# Substitutions in a nanobody against a tyrosine phosphatase domain protein

The target is a tyrosine-specific protein phosphatase domain-containing protein from Gammaproteobacteria.

Target sequence: MDWITENIAIGNFVDAKEIKKGETDAILCLIDDCCSEDNDEFHIVVIPLVDAAGNDKRNFKDATDYIDDVVSHGEKILVHCHAGRSRSVCIVARYFMIKDGLTRHQALAKIRERRDIYLSPGIDEILKL

Starting nanobody, numbered sequentially along the chain: QVQLVESGGGLVQAGGSLRLSCAASGRTSSIETTAWFRQAPGKEREFVAAVNKEGGTNYADSVKGRFTISRDNAKNTVFLQMNSLKPEDTAVYYCAASRRPGLRSSSVFYQYWGQGTQVTVSS

Structure prediction before any mutation:
Amino acid sequence: MDWITENIAIGNFVDAKEIKKGETDAILCLIDDCCSEDNDEFHIVVIPLVDAAGNDKRNFKDATDYIDDVVSHGEKILVHCHAGRSRSVCIVARYFMIKDGLTRHQALAKIRERRDIYLSPGIDEILKL
Amino acid sequence: QVQLVESGGGLVQAGGSLRLSCAASGRTSSIETTAWFRQAPGKEREFVAAVNKEGGTNYADSVKGRFTISRDNAKNTVFLQMNSLKPEDTAVYYCAASRRPGLRSSSVFYQYWGQGTQVTVSS
Repeated sequence: MDWITENIAIGNFVDAKEIKKGETDAILCLIDDCCSEDNDEFHIVVIPLVDAAGNDKRNFKDATDYIDDVVSHGEKILVHCHAGRSRSVCIVARYFMIKDGLTRHQALAKIRERRDIYLSPGIDEILKL
Repeated sequence: QVQLVESGGGLVQAGGSLRLSCAASGRTSSIETTAWFRQAPGKEREFVAAVNKEGGTNYADSVKGRFTISRDNAKNTVFLQMNSLKPEDTAVYYCAASRRPGLRSSSVFYQYWGQGTQVTVSS
């Protein structure tokens, strides 16, 4: 898993499964077969996304709102999908676009400095504000 | 770790009142926010109201001024007082709880859910 900012990390499903107490305060899981269950060590939100076009836009808002809730309290969050290169990248990029006013190019470049990106066809719908 | 049980549902005429209760058991000290959601047949589950330990509240626009959410700290129970009921309030009402204090209206923020209680408002 890779820290994009002090408060936001991106990872894959293994990172979420193996994460230790105190590494983050929260986990945002973007897959429906999430290995991270609700427990006393983490607050966990599950918002399954398809790694393609056709997602409900309300899921994008819920995901970025949750990131903002955690970060605005000075807390740390892991945002993950299966590989951590497409869905989670686009959600974190969308958050930077909304919060920091970045263009999609700037937001993706910020993430690419820390983590390899491989966007699936159609997932760029997340980046349309 | 937390179990929620709703009660107080039933049949009531339009303009009437009903009080729902949500009793929490198990590790109730971990609960920071409790909310009510409702689901009418053929519709998506929708937010009704939320209350946190600090006494903050949030209401859906469709229920403001008619519904009141409250807590009884001594009994780990949250109430939804529903006044001036309309046929469109007919739904299954679900109690939900979160370990975070935010008064969020999206169901994804709530980790614990009850089984629901039916409210039917006749005209």

All structures and binding effects here are computed, not measured.

## 1. Arg104→Phe

Arg104, in the nanobody's CDR3 loop, forms a salt bridge with target Asp69. How does Arg104→Phe stack up against the starting design?

It comes out ahead in predicted binding and becomes the working design. Phe104 rests against Asp69, and nanobody Phe109 gains contact with target Val45. Covering this helix with a nonpolar ring may be worth more than the salt bridge.

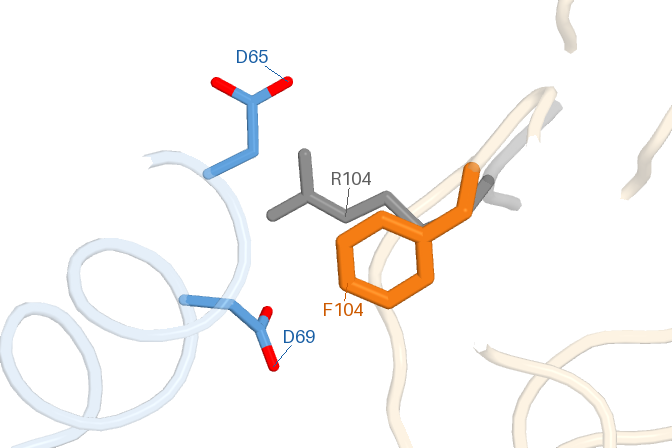
Arg104→Phe near target Asp65 and Asp69, with the old side chain gray, the new one orange and target residues blue. Each close-up shows one of several predicted models, with close polar atoms joined by dashes; a bond that most other predictions lack is treated as absent in the text.

## 2. Arg100→Asn

CDR3's Arg100 lies against target His43 and Val70 and forms salt bridges with Asp69 and Glu75. Is Arg100→Asn expected to keep, gain or lose binding?

It is likely to lose binding, so Arg100 stays. Asn100 hydrogen-bonds to target Tyr66 instead, and nanobody Pro101 loses contact with target His73. A short, neutral amide probably cannot replace arginine's reach and charge, despite small gains elsewhere.

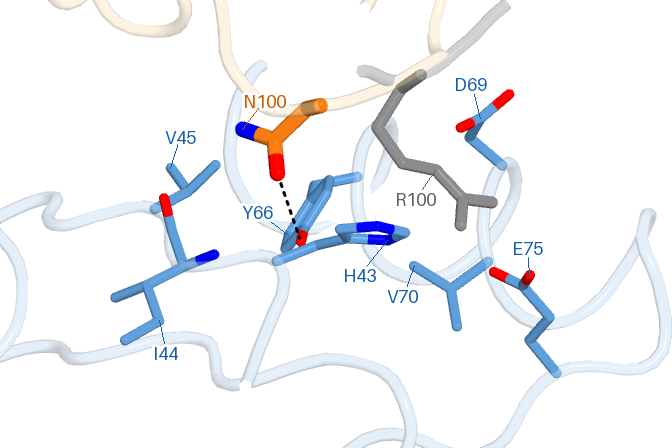
Arg100→Asn among target His43, Tyr66, Asp69, Val70 and Glu75.

## 3. Ser107→Thr

Ser107 in CDR3 has no steady contact with the target. Is binding lost with Ser107→Thr?

No, it is predicted to be preserved, and the working design stands. Thr107 makes no lasting contact either, which probably explains the tolerance. A new hydrogen bond from the nanobody's Gly102 backbone to target Asp69 brings no clear benefit.

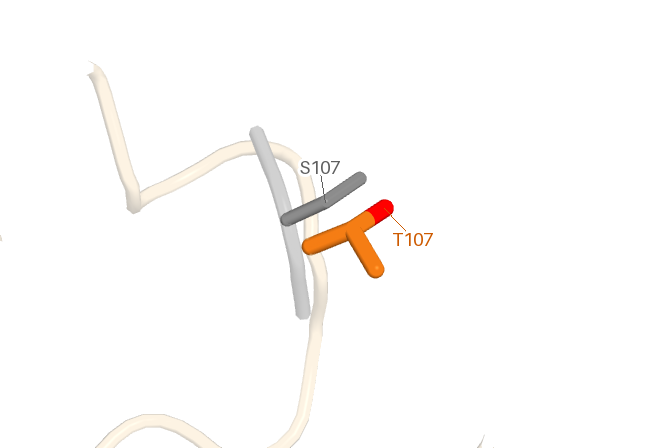
Ser107→Thr, with no target residue close enough to draw.

## 4. Arg100→His/Phe104→Val

Arg100 pairs with target Asp69 and Glu75, while Phe104 leans on Asp69. How does Arg100→His/Phe104→Val compare with the working design?

It falls behind in modelled binding and is dropped. His100 touches target His43, Val70 and His73 and hydrogen-bonds to Asp69 and Glu75, while Val104 still meets Asp69. Mostly neutral histidine may be a poor partner for these acids, and valine covers less surface, but either substitution could be responsible.

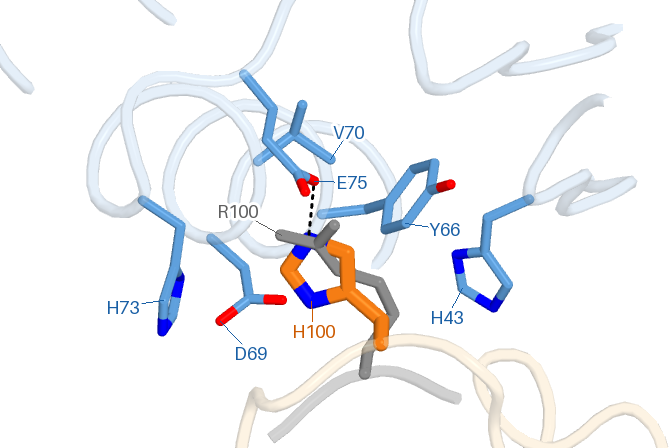
Arg100→His among target His43, Tyr66, Asp69, Val70, His73 and Glu75.

## 5. Pro101→Asn

CDR3's Pro101 sits against target His73. Should we expect Pro101→Asn to keep, gain or lose binding?

It is likely to keep it, and Pro101 is retained. Asn101 hydrogen-bonds to the same histidine, apparently an even trade of nonpolar contact for polar contact.

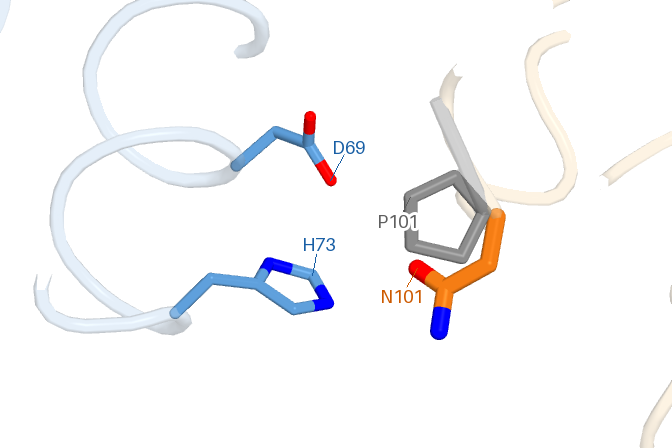
Pro101→Asn beside target Asp69 and His73.

## 6. Arg99→Lys

Arg99 in CDR3 hydrogen-bonds to the backbone of target loop residues Asn39 and Phe42. Is binding lost with Arg99→Lys?

No, predicted binding holds, and the working design is unchanged. Lys99 keeps the bond to Asn39 and trades the Phe42 bond for contact with target His43. Another long, positive hydrogen-bond donor seems adequate here.

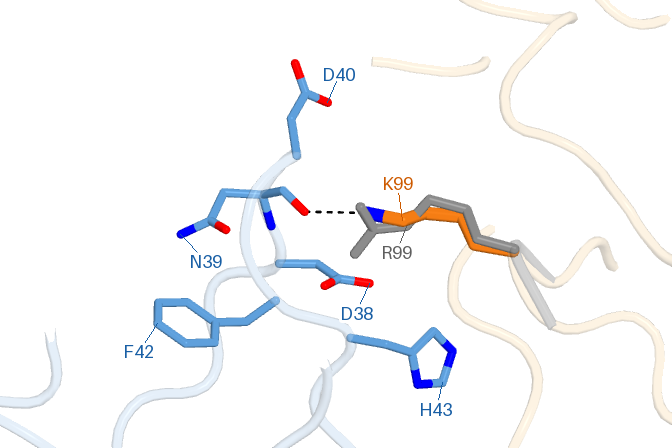
Arg99→Lys beside target Asp38, Asn39, Asp40, Phe42 and His43.

## 7. Ser98→Thr/Pro101→Gly

CDR3's Ser98 only grazes target His43, and Pro101 contacts His73. Where does Ser98→Thr/Pro101→Gly stand against the working design?

It is roughly level in predicted binding and is not adopted. Thr98 hydrogen-bonds to His43, but Gly101 has no steady partner and nanobody Phe109 leaves target Val45. The effects may cancel, or all may be small.

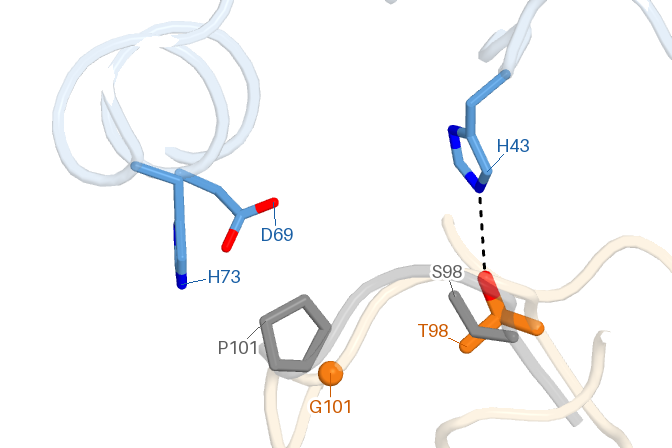
Ser98→Thr/Pro101→Gly with target His43, Asp69 and His73.

## 8. Arg100→His/Phe109→Trp

Arg100 reaches target Asp69 and Glu75, and CDR3's Phe109 touches Val45, Asp62 and Tyr66. Is Arg100→His/Phe109→Trp expected to keep, gain or lose binding?

It is likely to lose a great deal and is set aside. His100 engages only target His43. Trp109 contacts His43 and Tyr66, with its backbone hydrogen-bonding to His43. The missing salt bridges are a plausible cause, though tryptophan's bulk may contribute.

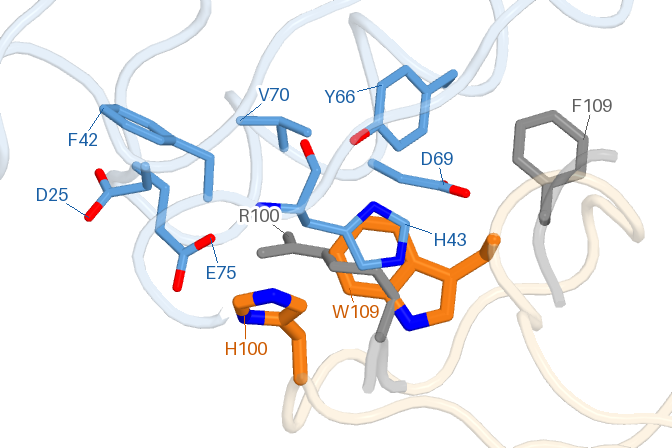
Arg100→His/Phe109→Trp near target His43, Tyr66, Asp69, Val70 and Glu75.

## 9. Arg27→Lys/Arg100→Tyr

Arg27 in CDR1 forms a salt bridge with target Asp40, as Arg100 does with Asp69 and Glu75. Is binding lost with Arg27→Lys/Arg100→Tyr?

Yes, predicted binding declines sharply, so both arginines stay. Lys27 preserves its salt bridge, whereas Tyr100 lies against target His43, Tyr66 and Val70 without pairing with the acids. That points toward position 100, although the substitutions are not separated.

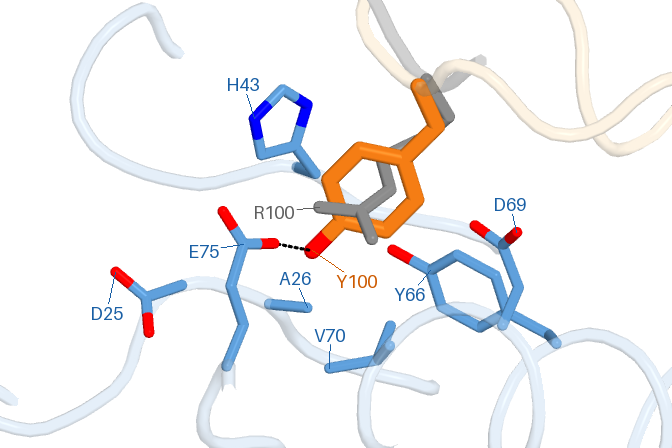
Arg100→Tyr among target His43, Tyr66, Asp69, Val70 and Glu75.

## 10. Ser98→Thr/Gly102→Thr

In CDR3, Ser98 brushes target His43 and Gly102 hardly reaches Asp69. How does Ser98→Thr/Gly102→Thr stack up against the working design?

It is far ahead in predicted binding and becomes the working design. Thr98 hydrogen-bonds to His43 and Thr102 to Asp69. Threonine supplies a hydroxyl, and its branched side chain may also steady the loop. Candidate 7 carries Thr98 without a gain, which hints at Thr102, but neither is tested alone.

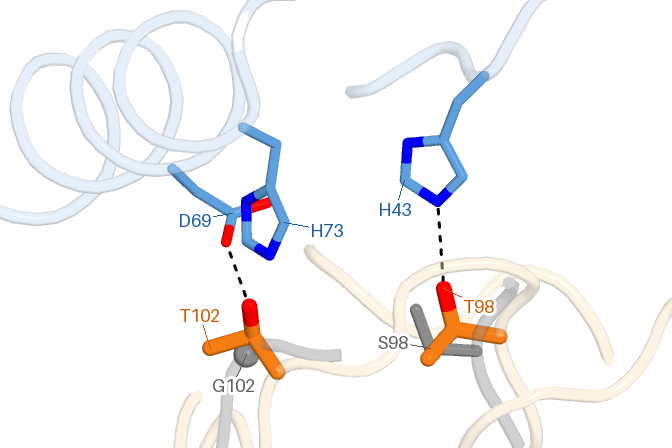
Ser98→Thr/Gly102→Thr with target His43, Asp69 and His73.

## 11. Arg100→Gln

Arg100 now hydrogen-bonds to the backbone of target Asp69, besides touching His43 and pairing with Asp69 and Glu75. Do we expect Arg100→Gln to keep, gain or lose binding?

A large loss is likely, and Arg100 remains. Gln100 keeps only the His43 contact. Glutamine is fairly long and polar but neutral, which suggests that the positive charge matters.

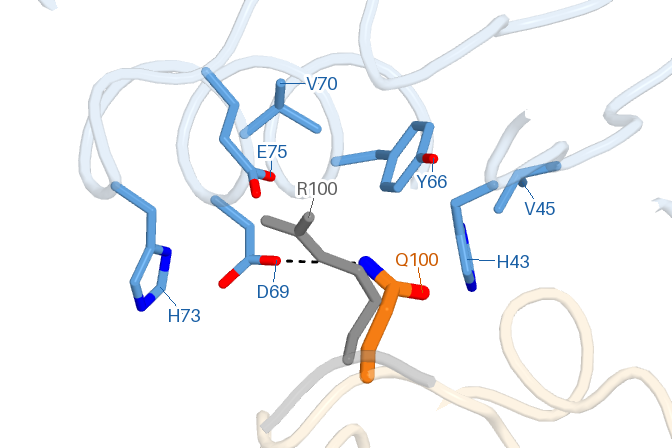
Arg100→Gln among target His43, Tyr66, Asp69, Val70 and Glu75.

## 12. Arg99→Lys/Arg100→Tyr

Arg99 touches target His43 and bonds to the backbone of Asp40 and Phe42, while Arg100 holds Asp69 and Glu75. Is binding lost with Arg99→Lys/Arg100→Tyr?

Yes, modelled binding declines, and the candidate is dropped. The nanobody shifts position, with Lys99 taking over the salt bridge to Glu75. Tyr100 hydrogen-bonds to Glu75 and spreads across target His43, Tyr66, Asp69, Val70 and His73. Meanwhile, salt bridges from nanobody Arg27 to target Asp40 and from framework Glu44 to target Arg58 disappear. The new contacts apparently fail to repay these losses.

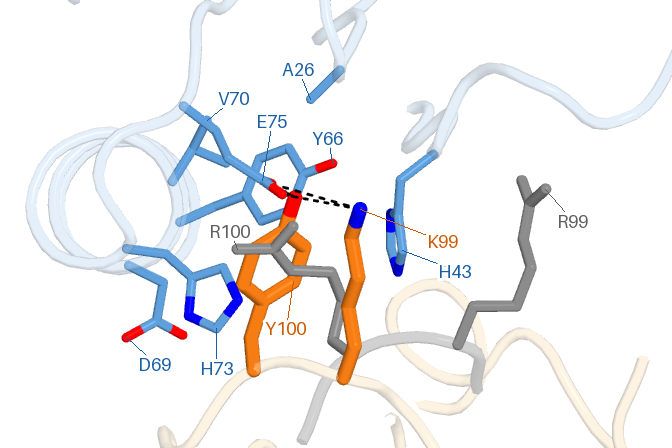
Arg99→Lys/Arg100→Tyr near target His43, Tyr66, Asp69, His73 and Glu75.

## 13. Ser106→Phe/Phe109→Tyr

CDR3's Ser106 hydrogen-bonds to target Asp62, and Phe109 touches Val45, Asp62 and Tyr66. How does Ser106→Phe/Phe109→Tyr compare with the working design?

It moves ahead in predicted binding and becomes the working design. Phe106 lies against Asp62, while Tyr109 contacts target His43 and Tyr66 and bonds to His43 through its backbone. Nanobody Phe104 now also covers target Asp65 and Tyr66, and Thr102 settles against Asp69. Broader coverage of the helix may outweigh the lost contacts, though the gain cannot be assigned to either substitution.

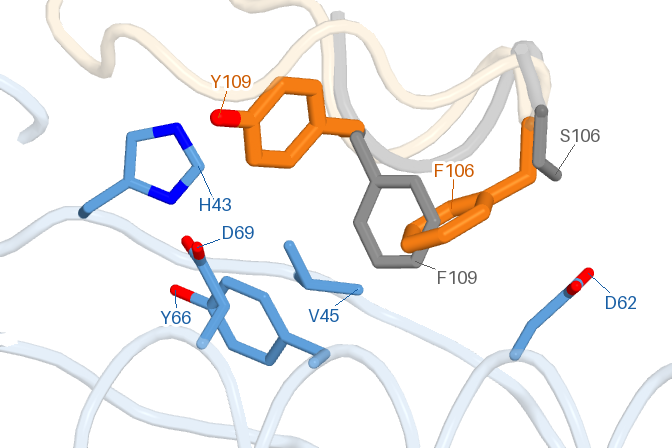
Ser106→Phe/Phe109→Tyr with target His43, Val45, Asp62, Tyr66 and Asp69.

## 14. Pro101→Phe/Phe104→Tyr

Pro101 now only skims target His73, while Phe104 spans Asp65, Tyr66 and Asp69. Is Pro101→Phe/Phe104→Tyr expected to keep, gain or lose binding?

It is likely to lose heavily and is not kept. Phe101 rests against His73. Tyr104 hydrogen-bonds to the Asp65 backbone and still touches Asp65 and Asp69, but leaves Tyr66. That departure may matter, though this pair alone cannot show which substitution is costly.

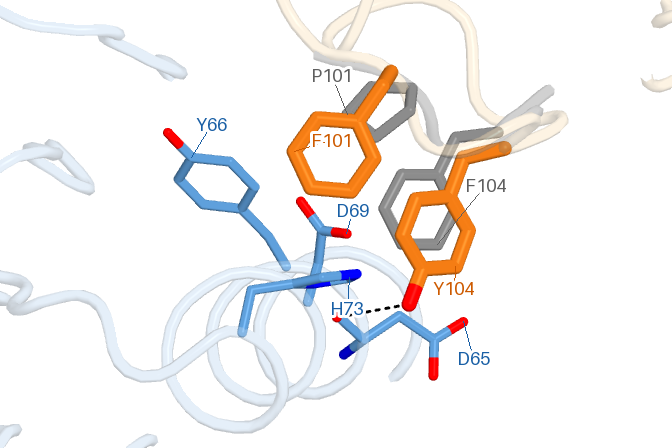
Pro101→Phe/Phe104→Tyr with target Asp65, Tyr66, Asp69 and His73.

## 15. Phe104→Tyr

Phe104 lies across target Asp65, Tyr66 and Asp69. Is binding lost with Phe104→Tyr alone?

Yes, predicted binding drops steeply, so Phe104 stays. Tyr104 again bonds to the Asp65 backbone and loses Tyr66, and nanobody Thr102 no longer presses against Asp69. Accommodating the hydroxyl probably pulls the ring out of place. This substitution could account for candidate 14's result by itself.

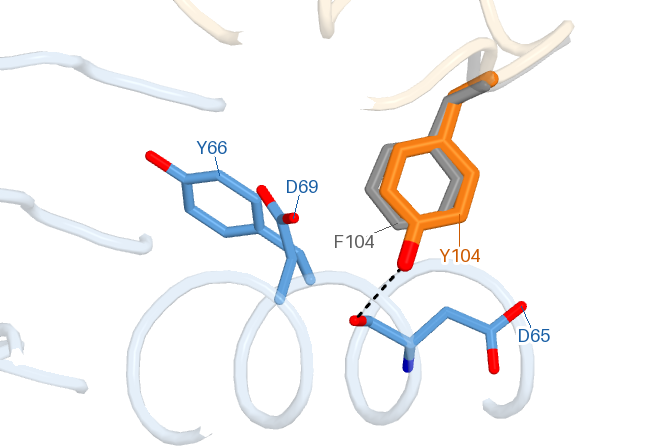
Phe104→Tyr beside target Asp65, Tyr66 and Asp69.

## 16. Phe104→Ser

Phe104's ring covers the target helix at Asp65, Tyr66 and Asp69. Where does Phe104→Ser stand against the working design?

It is far behind in predicted binding and is discarded. The complex cannot be modelled reliably, so its contacts are unknown. Serine is presumably too small and polar to cover that surface.

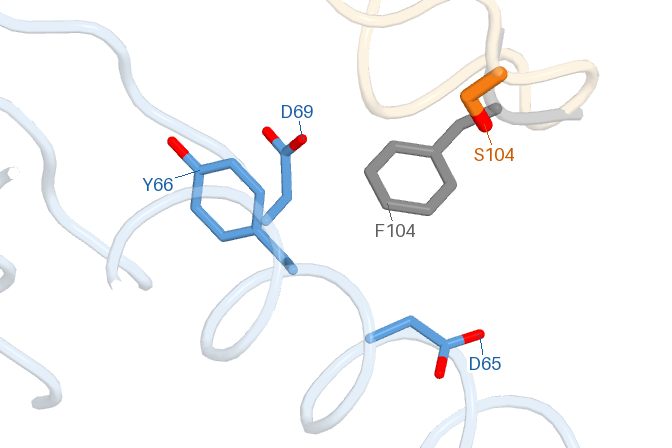
Phe104→Ser with target Asp65, Tyr66 and Asp69.

## 17. Arg100→His

Arg100 touches target His43 and Val70 and forms salt bridges with Asp69 and Glu75. Should Arg100→His alone be expected to keep, gain or lose binding?

A large loss is likely, and the working design stands. No dependable binding arrangement emerges. As with the other replacements here, losing arginine's reach and charge is a plausible explanation.

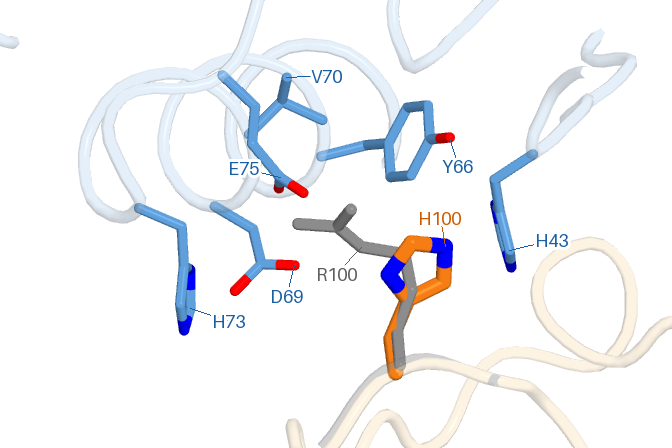
Arg100→His, laid onto the working design's pose, near target His43, Asp69, Val70 and Glu75.

## 18. Phe104→Val/Phe106→Leu

Phe104 covers target Asp65, Tyr66 and Asp69, and Phe106 covers Asp62. Is binding lost with Phe104→Val/Phe106→Leu?

Yes, predicted binding falls greatly, and both rings are retained. The nanobody's placement is too uncertain to read contacts from. Smaller nonpolar side chains may not replace the flat rings, though their separate effects are unknown.

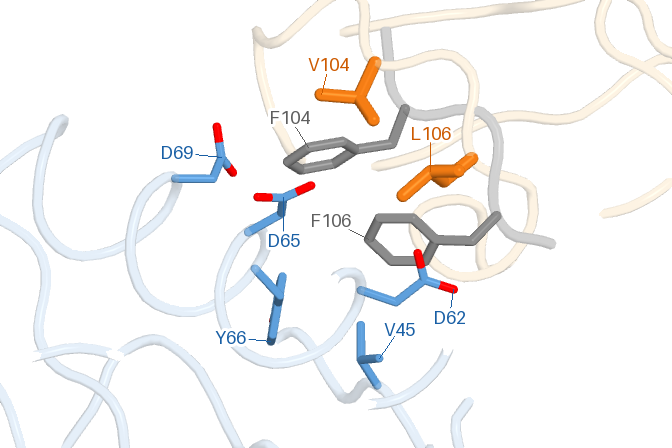
Phe104→Val/Phe106→Leu with target Val45, Asp62, Asp65, Tyr66 and Asp69.

## What this target wants from a binder

The best design is candidate 13, carrying Ser98→Thr/Gly102→Thr/Arg104→Phe/Ser106→Phe/Phe109→Tyr. Its interface is confidently modelled, and its predicted binding is far better than the starting design's.

Final sequence: QVQLVESGGGLVQAGGSLRLSCAASGRTSSIETTAWFRQAPGKEREFVAAVNKEGGTNYADSVKGRFTISRDNAKNTVFLQMNSLKPEDTAVYYCAATRRPTLFSFSVYYQYWGQGTQVTVSS

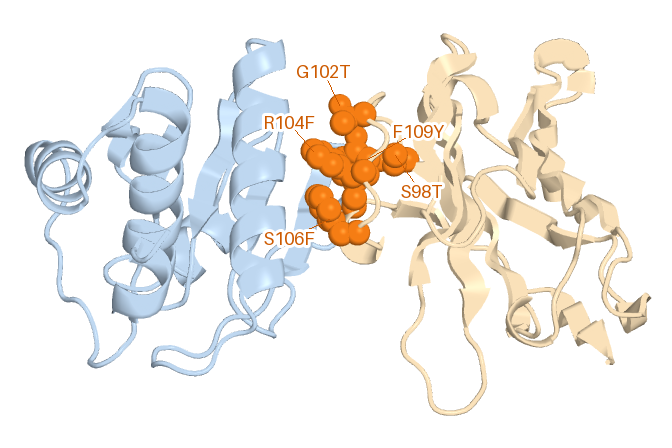
The final complex, with the target pale blue, the nanobody pale orange and side chains that differ from the start as orange spheres.

The predictions favor a CDR3 that spans the target's His43 strand and neighboring acidic helix. Nanobody position 100 calls for arginine, paired with target Asp69 and Glu75. Position 104 calls for phenylalanine, lying over target Asp65, Tyr66 and Asp69, so an acidic surface need not be met with positive charge everywhere.

Threonines at nanobody positions 98 and 102, hydrogen-bonding to target His43 and Asp69, are favored as a pair. So are Phe106 and Tyr109, which cover target Asp62, His43 and Tyr66. Nanobody Val108 and Gln111 add contact with target Val45 and His43, while position 99 accepts arginine or lysine against the target loop. Positions 101 and 107 tolerate modest changes.

The predictions argue against replacing Arg100 with a neutral side chain, even one that makes broader contact, and against shrinking Phe104 or adding a hydroxyl to its ring.